# Nanobody variants against ribosome-binding factor A

The target is ribosome-binding factor A from Gammaproteobacteria.

Target sequence: MPKEYARSERVAQMIIRHLAVILRNDVKDPRVSSLTVTDVEVTKDLRQAKVFVTTLSDDQVDIADTMEAVDKANGFLRRALAAVIDMRHCPSLIFSYDNSISEGARMSALIDKALNKRD

Starting nanobody, numbered sequentially along the chain: QVQLVESGGGLVQAGGSLRLSCAASGRTLSIDYMAWFRQAPGKEREFVAAVGWRGNTFYADSVKGRFTISRDNAKNTVFLQMNSLKPEDTAVYYCAAMLVDYGRPGLELTVYWGQGTQVTVSS

Predicted structure:
Amino acid sequence: MPKEYARSERVAQMIIRHLAVILRNDVKDPRVSSLTVTDVEVTKDLRQAKVFVTTLSDDQVDIADTMEAVDKANGFLRRALAAVIDMRHCPSLIFSYDNSISEGARMSALIDKALNKRD
Amino acid sequence: QVQLVESGGGLVQAGGSLRLSCAASGRTLSIDYMAWFRQAPGKEREFVAAVGWRGNTFYADSVKGRFTISRDNAKNTVFLQMNSLKPEDTAVYYCAAMLVDYGRPGLELTVYWGQGTQVTVSS
């Protein structure tokens, strides 16, 4: 029997699975096609999805270049997702890089940057 | 691009509690972290707490165990529950929205700041 599943969580899992296939099969840019989707969080109104991605195979990947490429591919990825997802309105996608192993060290650096930008 | 509205500050006796709120509008889905900073008179602004989109939290050592940060992504609101308040917690508290940009040459940051809310803890 279904548990107390939020519809947004079911949509998130559907997006994870379909985007993984789209990235592997439908994307020509190797910077984008080599990404792994690690998590998706969908808003309660189902209109927006935050998609977390990482590169698991190579520490030498230029993260900035990769994320620029995925942002340029956003429209294509959303359209491809819309074609296979069973929804009236496919959520818009926001991509974010997932570096959870080093997040604590990154937070310290981000705090320092924020304090330098207050004026 | 992001607007922040803070509330909940005030005067409280030592040992008391306050709850700060900060509502974000605009490009809210692009916000990676919501944070609280504070600045006491004559001192540098300092970090208090941050929370990521997925609920992961970070605290300054001086507030661990007393303050709790939380985030409601549906309402684009961050909260700071402040318990066991001390006079040294007296400061203007600033909400911050932190947008991480992976541009060159690396981890870039755009920060939007609130106007601040005064917290005064009397002994």

All structures and effects described here are computed, and none has been confirmed by experiment.

## 1. S30->D/Y33->I/M98->L

S30->D/Y33->I in CDR1 with M98->L in CDR3 is predicted to be tolerated, with no real change. Neither the starting nanobody nor this variant is placed reliably on the target, so the added acid and lost aromatic ring cannot be tied to contacts. The start remains the reference, the best design so far.

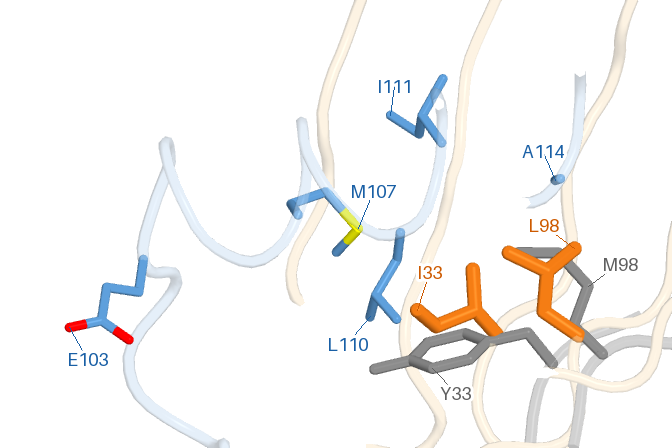
Y33->I and M98->L near target E103, M107, L110 and I111, with old side chains gray, new ones orange and target residues blue. These views use one predicted model apiece and draw its polar contacts as dashes; a bond that most other predictions lack is treated as absent in the text.

## 2. M98->L/G103->L/L107->E

The CDR3 variant M98->L/G103->L/L107->E gives neither a predicted gain nor a loss. It replaces a flexible glycine with a hydrophobic side chain and adds a negative charge, but its placement stays uncertain. The edits are dropped.

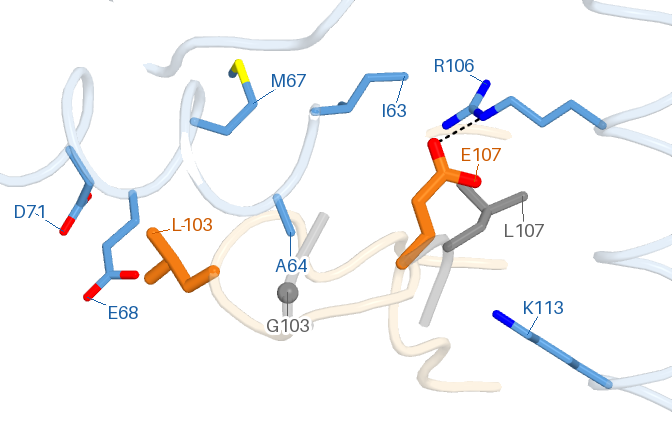
L107->E and G103->L with target A64, M67, E68, R106 and K113.

## 3. Y33->F/R104->A/L109->R

Y33->F/R104->A/L109->R is a poorer predicted binder and is set aside. CDR1 loses a hydroxyl, while a positive charge moves along CDR3 at the expense of a leucine. Without a dependable complex, the cause is unclear.

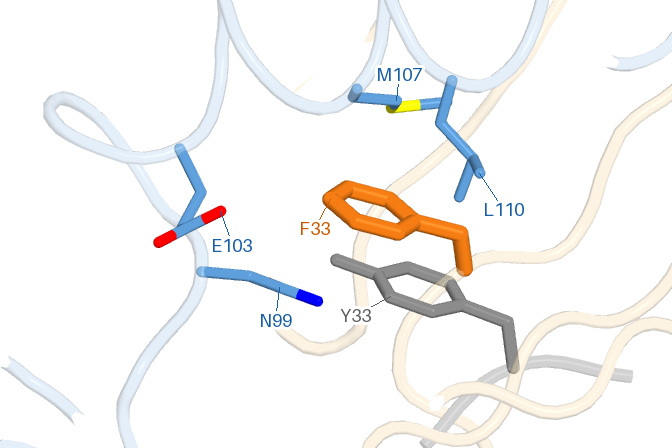
Y33->F with target N99, E103, M107 and L110.

## 4. M98->W

M98->W is predicted to be tolerated, without benefit. A broad, rigid ring in place of the flexible CDR3 methionine still yields no well-defined binding mode. The reference keeps M98.

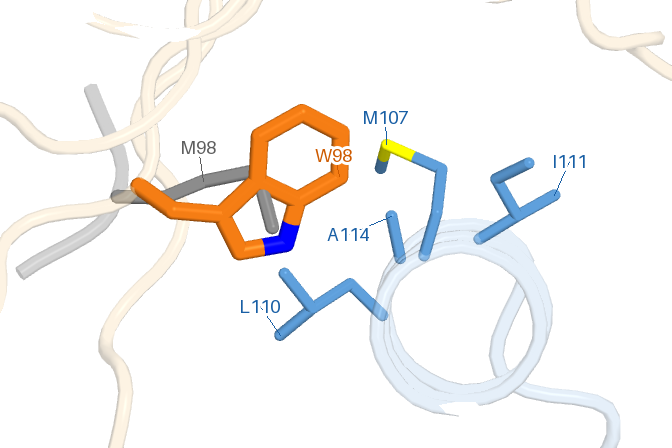
M98->W with target M107, L110, I111 and A114.

## 5. D32->R/F58->V

D32->R/F58->V brings a predicted loss. One edit reverses a CDR1 charge and the other removes a CDR2 aromatic ring. Either could be responsible, and there are no trustworthy contacts to decide between them. Neither is kept.

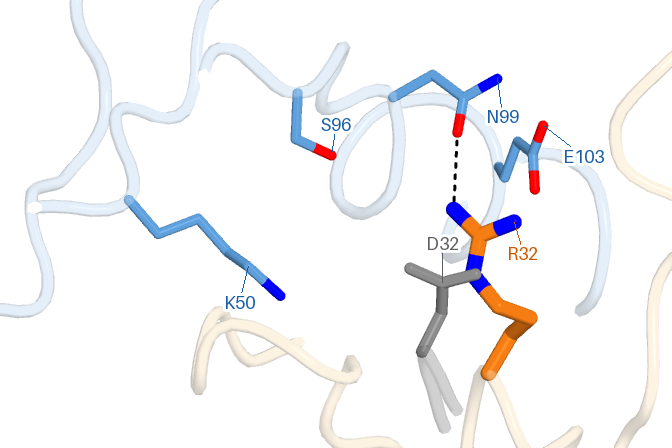
D32->R with target K50, S96, N99 and E103.

## 6. S30->F

With S30->F, predicted binding is essentially unchanged. Exchanging a small polar CDR1 residue for an aromatic one leaves the nanobody's position unresolved, and the start is still the reference.

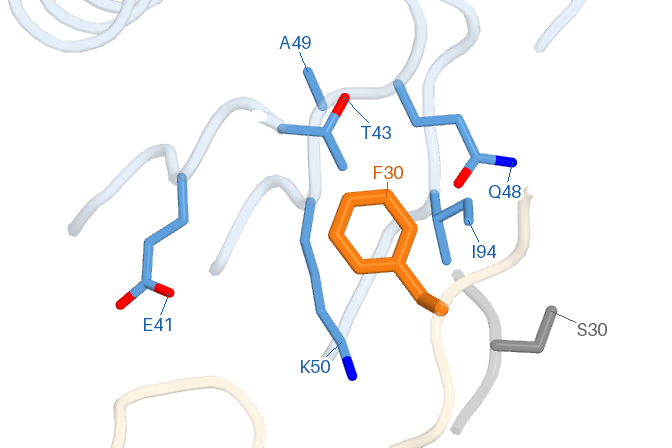
S30->F with target E41, T43, Q48, K50 and I94.

## 7. N56->R/L107->E

N56->R/L107->E is a better predicted binder and becomes the reference. The nanobody now has a credible placement. In CDR2, R56 lies against target E103, forms a salt bridge with it and hydrogen-bonds to the backbone of target S100. In CDR3, E107 forms a salt bridge with target R106 and a backbone hydrogen bond with target K113.

Each new charge meets an opposite one in the same helical stretch, which plausibly fixes the orientation. L107->E brought no gain among the edits of variant 2, but neither edit is tested alone, so the credit cannot be divided.

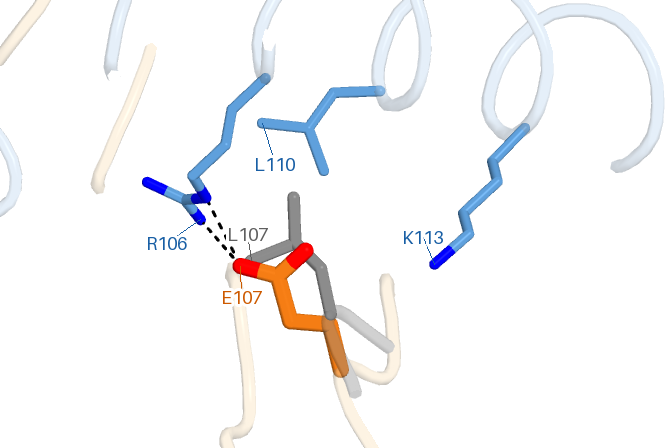
L107->E with target R106, L110 and K113.

## 8. M98->S/Y102->R/L109->F

M98->S/Y102->R/L109->F, all in CDR3, is predicted to be damaging. In the reference, M98 rests on target L110. Binder Y102 contacts target I63, M67, Y97 and R106, hydrogen-bonding to the last. Binder L109 covers target L110, K113 and A114, with a backbone hydrogen bond to K117.

The variant has no reliable placement and is discarded. Serine offers less nonpolar surface, arginine may be repelled by target R106, and phenylalanine may fit the helix poorly. Any of these could contribute.

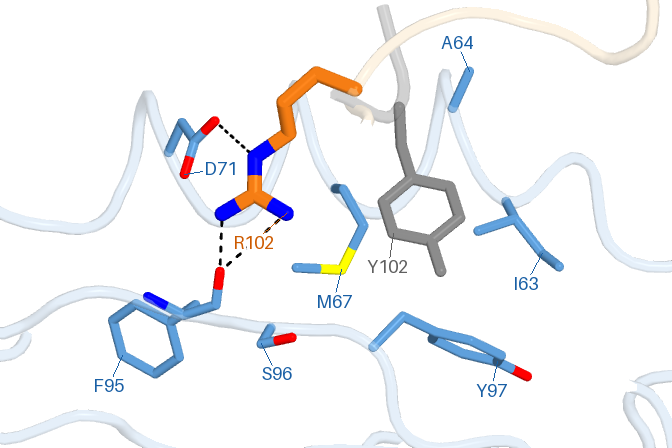
Y102->R with target I63, A64, M67, D71 and Y97.

## 9. G103->Y

G103->Y is neutral for predicted binding. The CDR3 glycine only grazes target A64, whereas tyrosine lies against target E68 and D71 and hydrogen-bonds to D71. Binder G106 also gains a backbone hydrogen bond with target K113. However, binder I31 loses its backbone bond with target K50, and binder Y102 leaves target I63. These changes may cancel, and G103 stays.

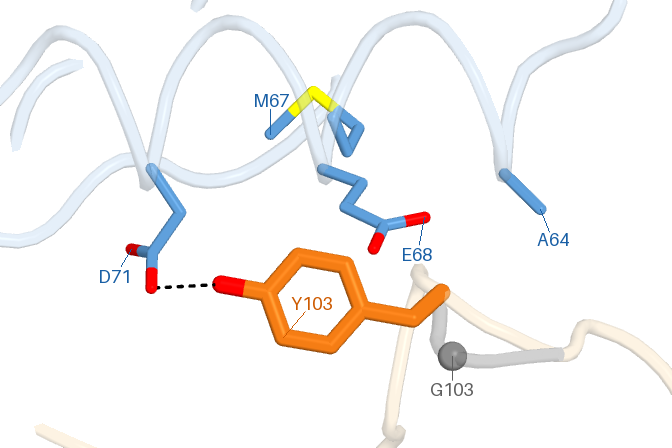
G103->Y with target A64, M67, E68 and D71.

## 10. V100->L

V100->L is predicted to be tolerated but is not carried forward. Both side chains at this CDR3 position sit against target L110, so the extra carbon finds no new partner. The backbone hydrogen bond between binder I31 and target K50 disappears, with little apparent consequence.

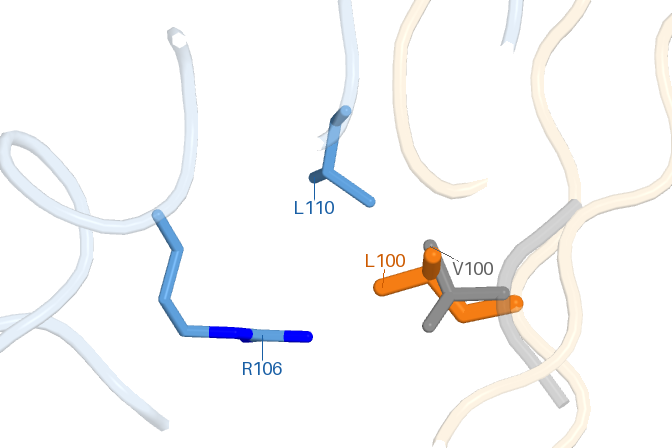
V100->L with target R106 and L110.

## 11. W53->K/R54->H/F58->K

A predicted loss follows W53->K/R54->H/F58->K in CDR2. In the reference, W53 lies across target strand residues E41, K50 and F52. Binder R54 also contacts F52 and forms salt bridges with target D39 and D98, while binder F58 rests on target E103 and M107.

The variant cannot be placed with confidence and is dropped. Lysines probably replace the aromatic surfaces poorly, and histidine is shorter than arginine and mostly uncharged, making it a doubtful partner for two aspartates.

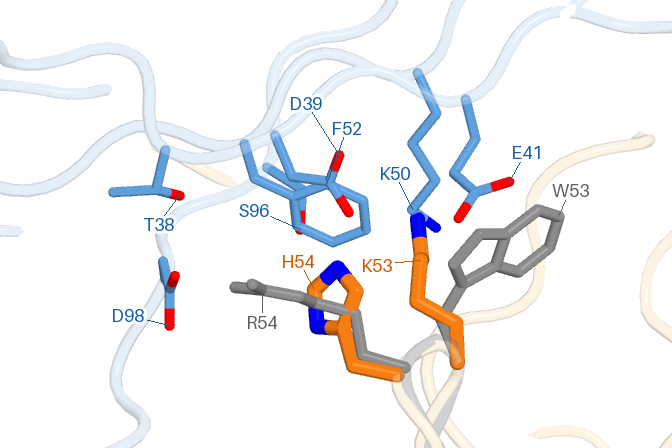
R54->H and W53->K laid onto the reference's pose, with target D39, E41, K50, F52 and D98.

## 12. L29->F/D101->Y/E108->D

L29->F/D101->Y/E108->D is predicted to be advantageous and becomes the reference. In CDR1, F29 retains leucine's contacts with target T43, Q48, K50 and I94 and its backbone hydrogen bond with K50, and additionally reaches A49. In CDR3, D108 forms a salt bridge with target K117, where the longer glutamate had no stable partner. Binder position 101 makes no lasting contact before or after.

The broader ring and new charge pair may explain the gain, though neither is isolated. It comes despite binder I31 losing its bond with target K50 and binder Y102 leaving target I63 and Y97.

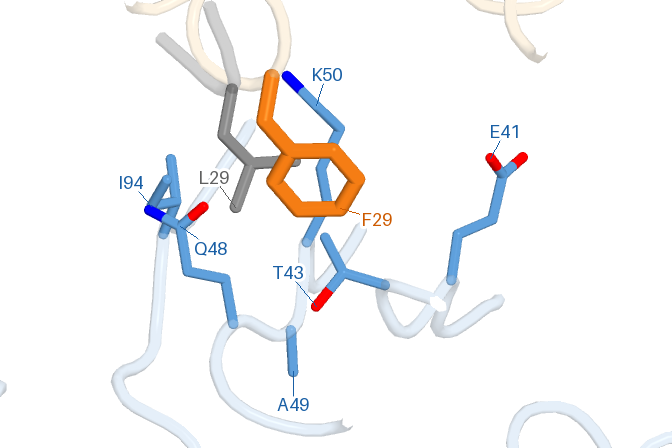
L29->F with target T43, Q48, A49, K50 and I94.

## 13. G52->S

G52->S gives a predicted gain and is carried forward. The CDR2 glycine has no consistent contact, and serine merely brushes target E103. New packing appears elsewhere: binder framework F37 meets target I111, binder Y102 meets target E68, and binder E107 meets target L110. The effect is probably indirect, perhaps because serine restricts the loop and adjusts how the nanobody sits.

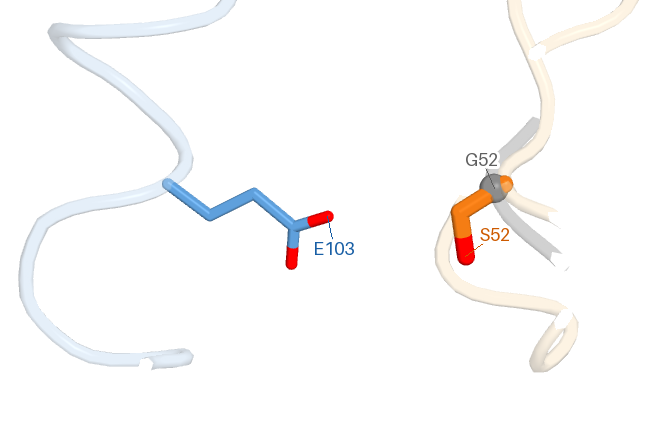
G52->S with target E103.

## 14. F29->H/R54->Y/R56->Y

F29->H/R54->Y/R56->Y is a far poorer predicted binder, and the reference stands. No dependable complex remains. Histidine puts a more polar ring where F29 fits against target A49, I94 and their neighbors. The tyrosines cannot reproduce the salt bridges from binder R54 to target D39 and D98, or from binder R56 to target E103. Removing both charges is a likely cause, although the CDR1 edit may share the blame.

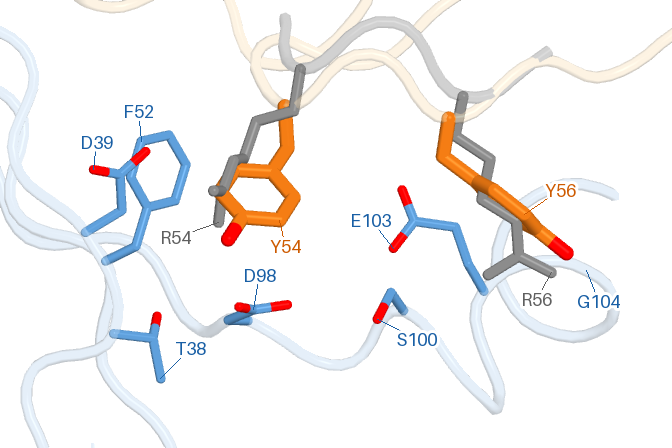
R54->Y and R56->Y with target D39, F52, D98, S100 and E103.

## 15. M98->L/P105->G/G106->T

The CDR3 variant M98->L/P105->G/G106->T is a better predicted binder and becomes the reference. Binder P105 had no steady contact, whereas G105 and neighboring R104 both form backbone hydrogen bonds with target E68. Binder T106, like the glycine before it, only skims target A64. Binder L98 gives up methionine's packing on target L110 and lightly touches M107. Binder Y33 and V100 also leave L110, and binder W113 leaves target A114.

Replacing proline frees a backbone NH and may let the loop turn toward target E68, offsetting the lost packing. The three edits are not separated, so this remains an inference.

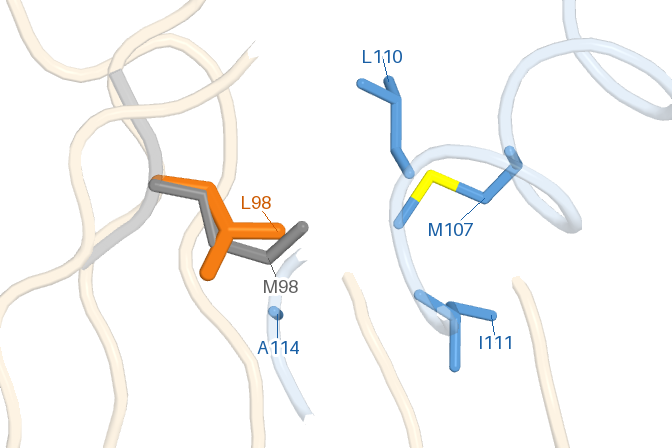
M98->L with target M107, L110, I111 and A114.

## The final design and what the target favors

The best design overall carries L29->F/G52->S/N56->R/M98->L/D101->Y/P105->G/G106->T/L107->E/E108->D. It is a far better predicted binder than the start, with a confidently modelled interface.

Final sequence: QVQLVESGGGLVQAGGSLRLSCAASGRTFSIDYMAWFRQAPGKEREFVAAVSWRGRTFYADSVKGRFTISRDNAKNTVFLQMNSLKPEDTAVYYCAALLVYYGRGTEDLTVYWGQGTQVTVSS

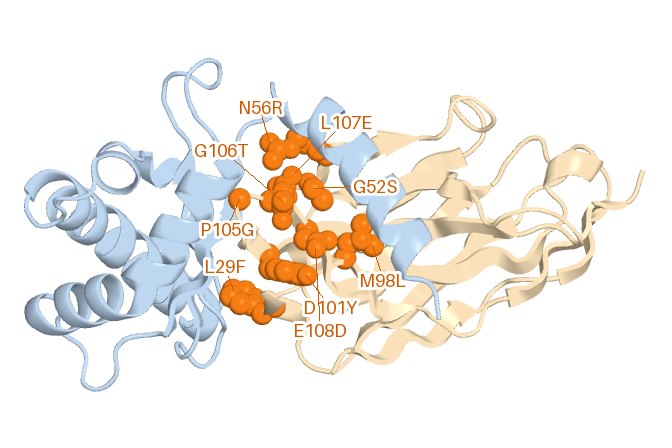
The final complex, with the target pale blue, the binder pale orange and side chains that differ from the start as orange spheres.

The predictions favor matched charges: arginines at binder 54 and 56 facing target D39, D98 and E103, and acids at binder 107 and 108 facing target R106 and K117.

They also favor aromatic and nonpolar cover. Binder F29 and W53 lie on the target's strands around K50 and F52, Y33 and F58 on target M107, and Y102 on target M67. Binder L109 covers target L110 and A114, while framework F47 and F37 meet target I111 and L115. Serine is preferred to glycine at binder 52, and glycine at 105 accompanies backbone bonding to target E68.

Extra bulk at binder 100 or 103 offers no predicted benefit. The combinations to avoid remove the CDR2 arginines or put positive charges in place of the aromatics at binder 53, 58 and 102, although these losses all come from grouped edits.